The starting design is an 81-residue minibinder that lays its β-strands against a bacterial SCP orthologue domain-containing protein.

Target sequence: MAKKIRVDEGRAALDAVRAAAAASTRASRTDLATAVRYLLQLLVEKAPGNSVEMRVPPFGAAQVIEGPRHTRGTPPNVVETDPDTWIAVATGAEHWTDAASAGRIRASGTRSDLSDLLPLRP

Starting binder: MMIIKLLKGKKLRVKIDGKTVTVEREEIKLVIAPDYVMIEFDALGEYYIIIFEKDKNGEIPELVVALNPKGYEVDAEYIKQ

A model of the two together, with the target as the first chain:
Amino acid sequence: MAKKIRVDEGRAALDAVRAAAAASTRASRTDLATAVRYLLQLLVEKAPGNSVEMRVPPFGAAQVIEGPRHTRGTPPNVVETDPDTWIAVATGAEHWTDAASAGRIRASGTRSDLSDLLPLRP
Amino acid sequence: MMIIKLLKGKKLRVKIDGKTVTVEREEIKLVIAPDYVMIEFDALGEYYIIIFEKDKNGEIPELVVALNPKGYEVDAEYIKQ
Repeated sequence: MAKKIRVDEGRAALDAVRAAAAASTRASRTDLATAVRYLLQLLVEKAPGNSVEMRVPPFGAAQVIEGPRHTRGTPPNVVETDPDTWIAVATGAEHWTDAASAGRIRASGTRSDLSDLLPLRP
Repeated sequence: MMIIKLLKGKKLRVKIDGKTVTVEREEIKLVIAPDYVMIEFDALGEYYIIIFEKDKNGEIPELVVALNPKGYEVDAEYIKQ
């Protein structure tokens, strides 16, 4: 959003996250944060708008999807998930519907199903 | 740039592009999690969401993200009181 992550930087972070997962270790905080933010950037680029707020605490949040604008107070359409789940569904390692059914995605509002936009192509 | 001071449970002081505003506690939506604090508020006619990650002592030292409805201004700084 405000600071654009370069493609090579984002891919390097995703590669580091994948390598840590393959080694059964935890990726660095910096790599996780960059991976989360890069994937949010791609989502914004694919579906620009302000009708849905995607939250991935502690590393990022973004507004996406064209529709009724929200200018005051908490947005009516909010999606929240943890960093590992966000990376998994955004890269296609897990289907959105499976993560949602497992209770790992908190969604409110009528526009909070992002499955048609995923996976992203990093 | 947004400069943020959370005054011990009372109010939020925010400096946005050289303008200082104070947001009363009642006008702040605050979520305190074990490892982060998420703050939502309106200021200067805009909606903001700010996420701070707590350090290992449980204190709020580091901004992670700041957004407004236009999605452009994310540079913010927490100033500890």

The binder's Met38 and Ile49 rest on target Arg55, which also forms a salt bridge with binder Glu40 and a hydrogen bond with binder Tyr47. Nearby, the binder's Tyr36, Ile51 and Leu67 cover the target's stretch from Pro57 to Ala61, and binder Glu53 pairs with target Arg29.

All structures and binding effects here are model predictions, and experiments might show otherwise. Every substitution is made in the binder, and each variant is built on and compared with the incumbent, the best design so far.

## Variant 1

Glu46 goes to Lys, Ile51 to Lys and Asp75 to Gln. Ile51 packs on target Pro58 and Gly60, Glu46 grazes target Thr71, and Asp75 has no steady partner. The variant ranks lower and cannot be placed confidently on the target. A charged lysine probably suits that nonpolar patch poorly.

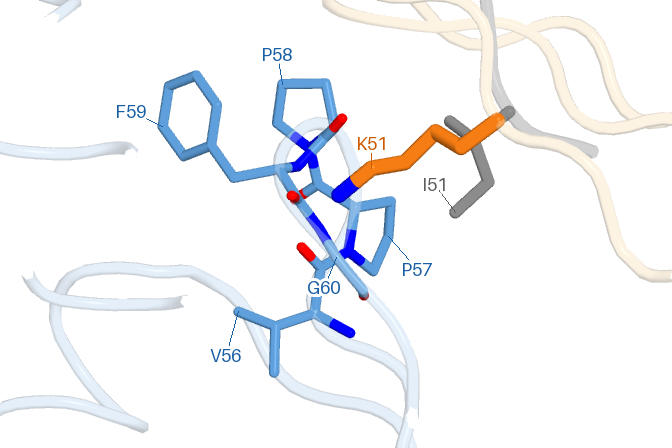
Ile51 to Lys, overlaid on the incumbent's pose near target Pro58 and Gly60, with the old side chain gray, the new orange and target residues blue. Only one of the repeated predictions is pictured each time, with dashes for its possible hydrogen bonds; the text goes by what most predictions agree on, which may be fewer bonds.

## Variant 2

Glu53, which bridges to target Arg29 and touches Pro58, becomes Arg. Glu73, lightly touching target Ala2, becomes Asp. The result is inferior by the score, with no reliable pose. Charge reversal likely turns attraction to Arg29 into repulsion.

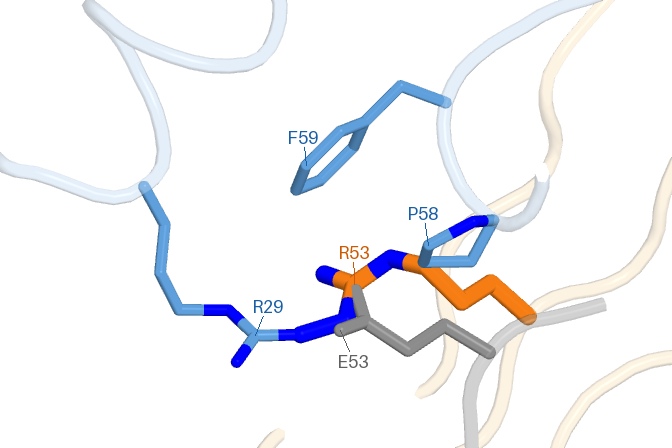
Glu53 to Arg beside target Arg29, Pro58 and Phe59.

## Variant 3

Ile51 to Leu and Glu53 to Asp alter two residues lying on target Pro58. Val64 to Asp changes one that skims target Arg29, Arg37, Pro58 and Phe59. This variant ranks lower, and its placement is uncertain. Even conservative changes alter shape and reach, and Asp64 may bring charge too close to nonpolar rings.

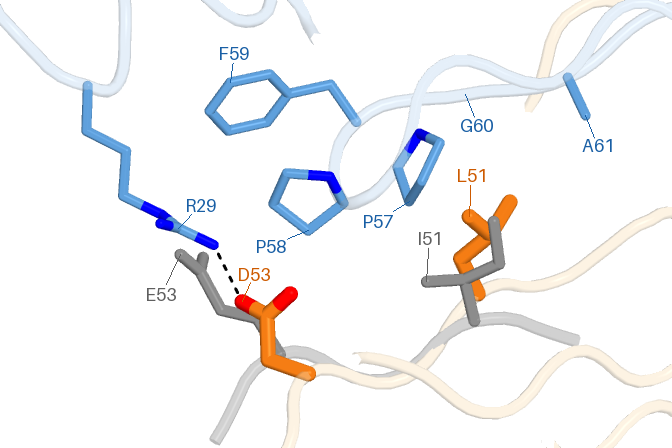
Ile51 to Leu and Glu53 to Asp near target Arg29, Pro58 and Gly60.

## Variant 4

Ile49, on target Arg55, becomes Thr, and Leu67, on target Ala61, becomes Ser. Lys70, without a steady contact, becomes Met. The variant ranks about level, so the incumbent stays.

Thr49 hydrogen-bonds to target Glu53, Ser67 only brushes target Ala61 and Ala62, and Met70 finds no partner. Binder Tyr47 gains a backbone hydrogen bond to target Gln63, while binder Glu40 loses its bond to target Thr74. Polar gains may offset lost packing.

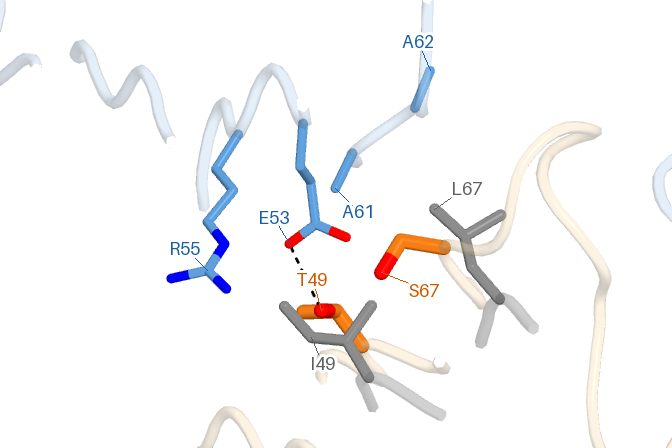
Ile49 to Thr and Leu67 to Ser with target Glu53, Arg55, Ala61 and Ala62.

## Variant 5

Asp42, which touches target Arg72 and hydrogen-bonds to the Gly73 backbone, becomes Tyr. Ile49, on target Arg55, shortens to Val. The pair is inferior by the score and yields no dependable pose. Since position 49 tolerated the similarly sized threonine, the bulky tyrosine is the likelier cause.

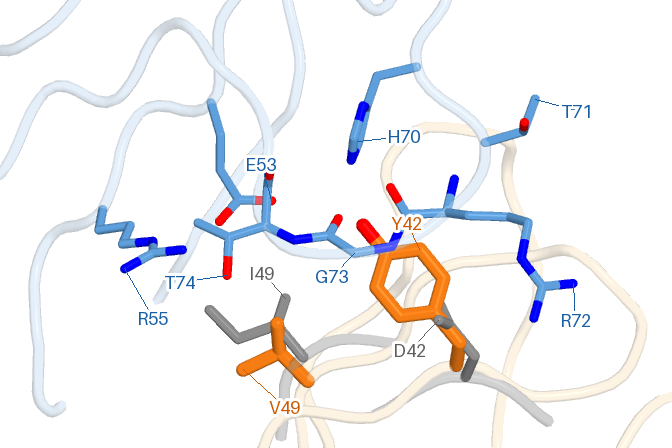
Asp42 to Tyr and Ile49 to Val, overlaid near target Arg55, Arg72 and Gly73.

## Variant 6

Glu40 to Thr replaces a residue that pairs with target Arg55 and bonds to Thr74, though it lies near the like-charged target Glu53. Val64 to Tyr enlarges a slight contact around target Pro58. The design ranks lower, with its docking unresolved. Either the missing salt bridge or crowding by tyrosine could be responsible.

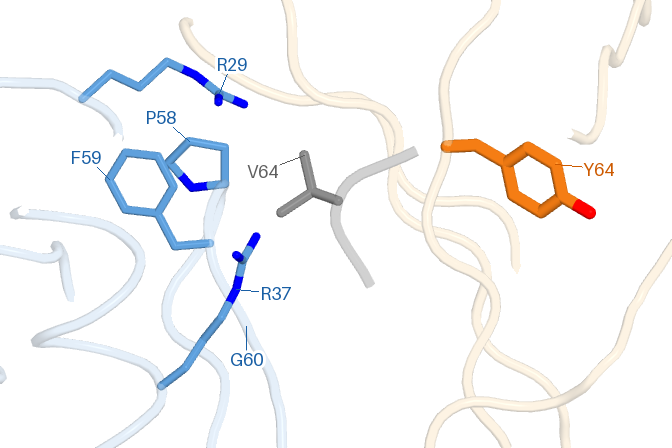
Val64 to Tyr, overlaid near target Arg29, Arg37, Pro58 and Phe59.

## Variant 7

Tyr36, lying on target Pro57, becomes Asp, and Leu67, on target Ala61, becomes Phe. By the score this is inferior, and no convincing pose emerges. Aromatic rings stack well on proline, so aspartate probably gives up useful packing, while phenylalanine may be too large.

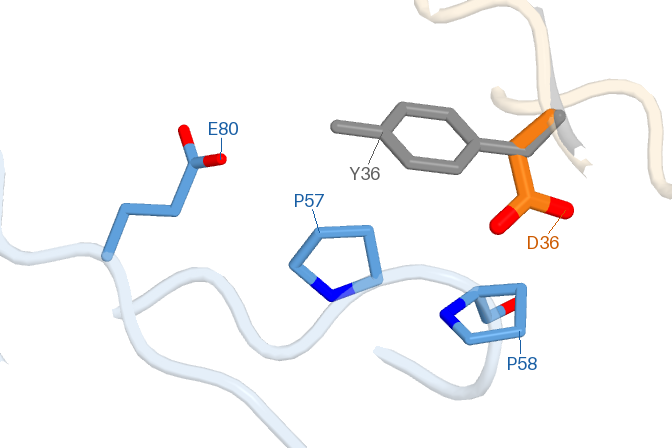
Tyr36 to Asp, overlaid near target Pro57, Pro58 and Glu80.

## Variant 8

Tyr36 to Met changes the cover on target Pro57, and Glu40 to Gln neutralizes the partner of target Arg55. The variant ranks lower and lacks a trustworthy pose. Keeping nonpolar character at one site and shape at the other seems insufficient, perhaps because the ring or the charge matters.

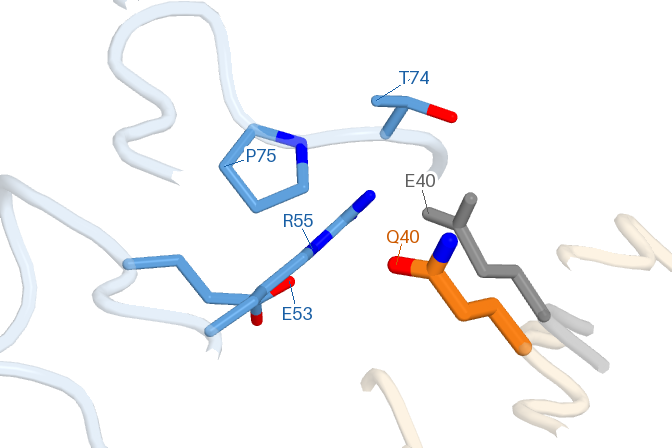
Glu40 to Gln, overlaid near target Glu53, Arg55 and Thr74.

## Variant 9

Tyr47, which hydrogen-bonds to target Arg55 and rests on Gly73 and Pro75, becomes Arg. Glu62, with no steady contact, becomes Tyr. The outcome is inferior by the score, with the binder's position in doubt. An arginine so near target Arg55 may be repelled.

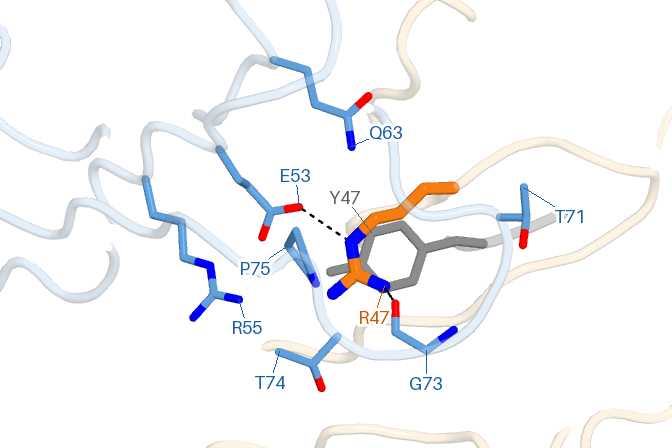
Tyr47 to Arg with target Arg55, Gly73 and Pro75.

## Variant 10

Glu40 to Gln comes with Glu46 to Trp and Gly71 to Phe. Glu40 pairs with target Arg55, Glu46 skims target Thr71, and Gly71 has no regular partner. This combination ranks lower, without a settled pose. The lost charge is again a suspect, although two large new rings confound the reading.

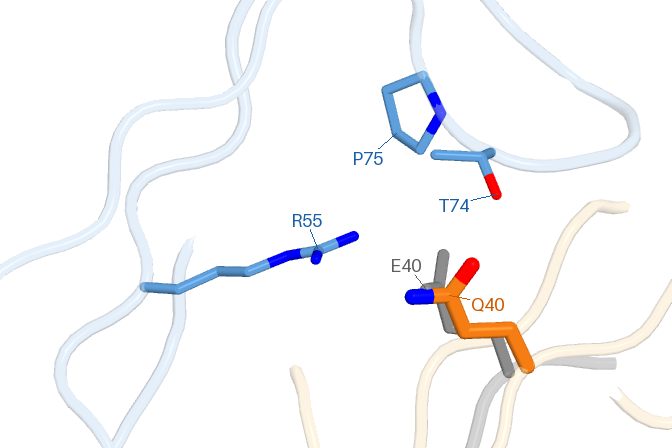
Glu40 to Gln, overlaid near target Arg55, Thr74 and Pro75.

## Variant 11

Glu53, the partner of target Arg29, becomes Met, and the noncontacting Gly71 becomes Lys. The variant is inferior by the score and is not docked with confidence. Methionine could still cover target Pro58 but cannot form a salt bridge, which suggests that the charge counts.

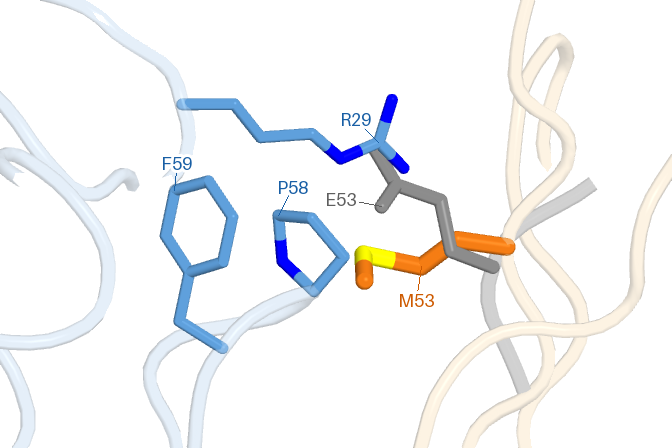
Glu53 to Met beside target Arg29, Pro58 and Phe59.

## Variant 12

Met38, resting on target Arg55, becomes Glu, and Glu62, which makes no lasting contact, becomes Arg. The design ranks lower, with no clear pose. An acid beside arginine looks attractive, but target Glu53 and Glu80 are also nearby, so nonpolar packing may serve better.

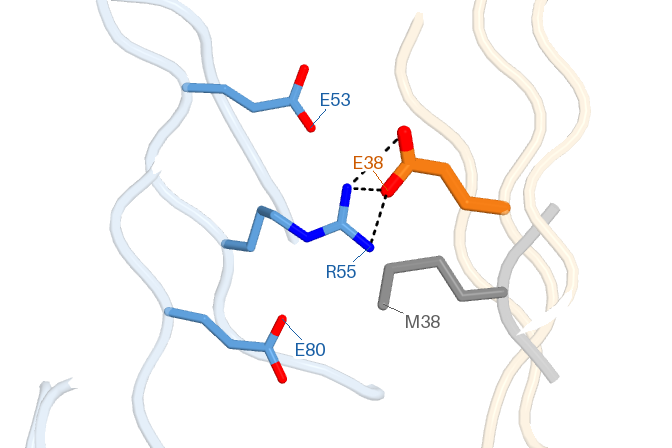
Met38 to Glu with target Glu53, Arg55 and Glu80.

## Variant 13

Glu40 to Gly and Glu53 to Lys replace the partners of target Arg55 and Arg29, while Glu46 to Tyr changes a faint contact with target Thr71. This set is inferior by the score and has no secure placement. Removing both salt bridges, with lysine now facing arginine, is a plausible cause.

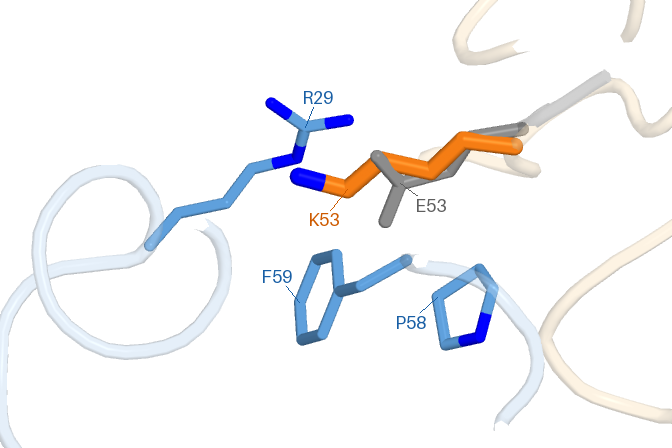
Glu53 to Lys, overlaid near target Arg29, Pro58 and Phe59.

## Variant 14

Asp17 becomes Asn, Tyr47 becomes His and Asn68 becomes Asp. Asp17 has no steady partner, Tyr47 contacts target Arg55, Gly73 and Pro75, and Asn68 grazes target Gln63. The variant ranks far higher and becomes the incumbent.

Asn17 hydrogen-bonds to the backbone of target Met1. His47 just reaches target Gln63, and Asp68 brushes target Ala2 and Ala61. Binder Tyr72 now packs on target Lys3 and Gln41. Meanwhile, binder Glu40 loses its bond to target Thr74, and binder Lys29 approaches the like-charged target Arg55. The binder appears to settle toward the target's N-terminus, which may explain the gain, but no single substitution can be credited.

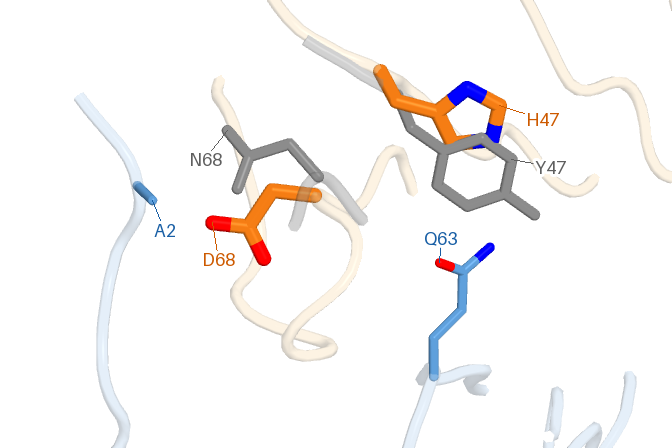
Tyr47 to His and Asn68 to Asp near target Ala2 and Gln63, with the old binder laid onto the new pose.

## Variant 15

Val31 goes to Tyr, Pro69 to Ile and Tyr72 to Ile. Val31 skims target Arg55, while Pro69 packs on target Gln63 and shares a backbone hydrogen bond with it. Tyr72 lies against target Ala2, Lys3, Lys4 and Gln41. The result is far inferior by the score, with no reliable pose. The loop probably depends on proline's rigidity, tyrosine's broad face, or both.

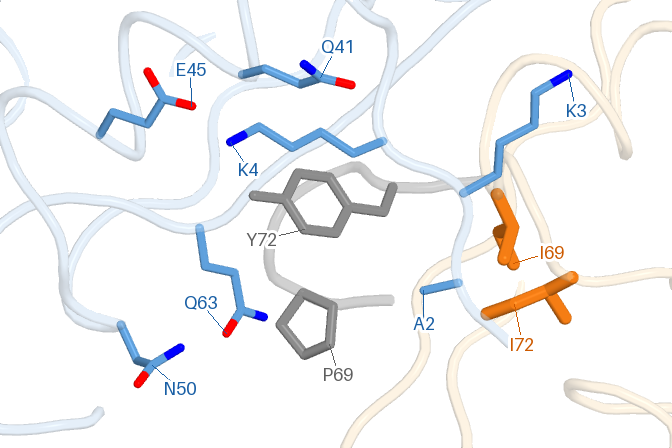
Tyr72 to Ile and Pro69 to Ile, overlaid near target Lys3, Gln41 and Gln63.

## Variant 16

Lys29 to Arg and Glu40 to Val change residues close to like charges, target Arg55 and Glu53 respectively. Val64, now packed on target Pro58, becomes Ala. The variant ranks far lower.

Binder Arg29 gains a salt bridge to target Glu53 but remains near target Arg55, on which binder Val31 now packs. Val40 hardly meets target Glu53, and Ala64 loses contact. The new bridge apparently cannot repay the loss of an acid and of packing on proline.

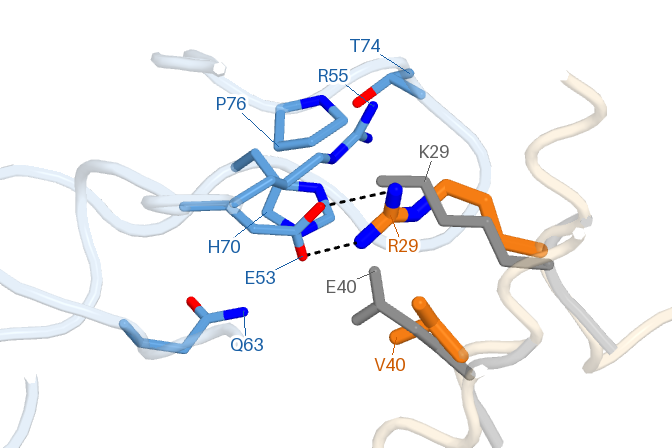
Lys29 to Arg and Glu40 to Val with target Glu53 and Arg55.

## Variant 17

Lys29, near target Arg55, again becomes Arg. Binder Glu53, which pairs with target Arg29 and touches Pro58, becomes Phe. By the score the variant is far inferior, and its pose is uncertain. The lost salt bridge fits earlier results, though the arginine shared with variant 16 may also cost something.

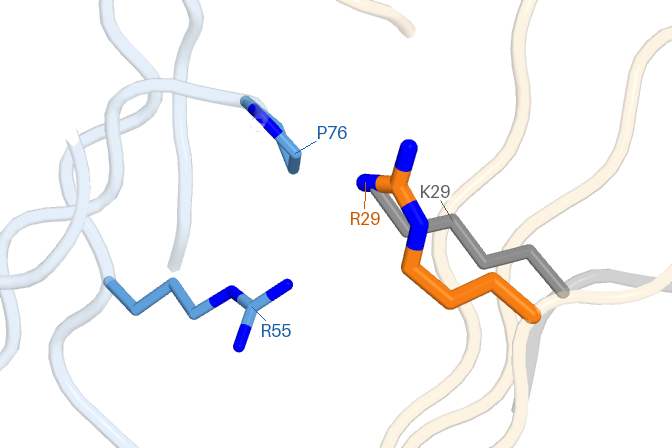
Lys29 to Arg near target Arg55 and Pro76.

## Variant 18

Met38, on target Arg55, becomes Leu, and Leu67, on target Gly60 and Ala61, becomes Val. The variant ranks higher and replaces the incumbent.

Leu38 still packs on target Arg55, Val67 keeps the contact with target Ala61, and binder Val65 gains one with target Phe59. Compact nonpolar side chains may let the surfaces fit more closely, although the two effects cannot be separated.

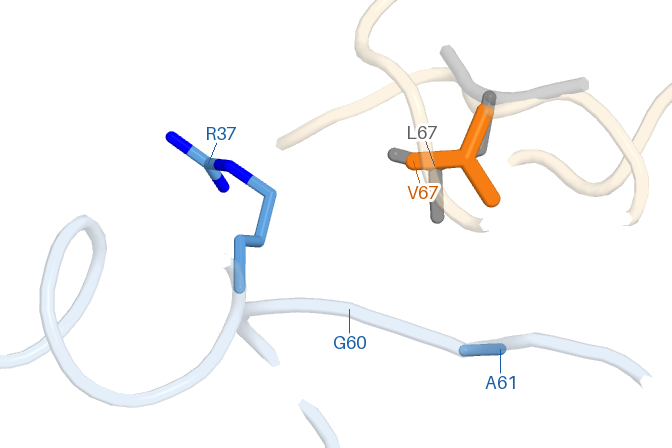
Leu67 to Val with target Arg37, Gly60 and Ala61.

## The resulting design

Variant 18 is the best overall, ranking far higher than the start with a confidently predicted interface. It carries Asp17 to Asn, Met38 to Leu, Tyr47 to His, Leu67 to Val and Asn68 to Asp.

Final binder: MMIIKLLKGKKLRVKINGKTVTVEREEIKLVIAPDYVLIEFDALGEHYIIIFEKDKNGEIPELVVAVDPKGYEVDAEYIKQ

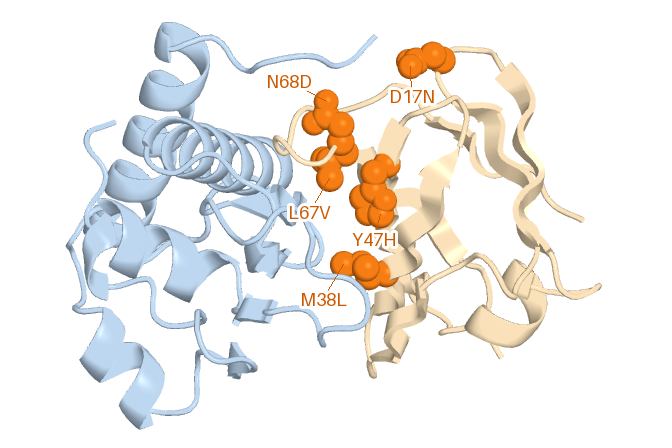
The final complex, with the target pale blue, the binder pale orange and side chains that differ from the start as orange spheres.

## What this target wants

The predictions favor a nonpolar core flanked by two acids. The binder's Tyr36, Ile51, Val64, Val65 and Val67 cover the target's Pro57 to Ala61 stretch, and binder Leu38 lies on target Arg55. Binder Glu40 pairs with that arginine and binder Glu53 with target Arg29. Every variant replacing either glutamate ranks lower, though always alongside other substitutions.

They also favor engaging the target's N-terminus and its surroundings. Binder Asn17 bonds to target Met1, binder Pro69 to target Gln63, and the aromatic binder Tyr72 spans target Ala2 to Lys4 and Gln41. Binder Glu73 adds a backbone bond to target Lys3 and a salt bridge to target Arg37.

The starting contacts with target Gly73 to Pro75 appear dispensable. The changes to avoid, as far as these mixed variants show, are new charges in the nonpolar core, added positive charge facing the target's arginines, and bulky rings at binder positions 64 and 67.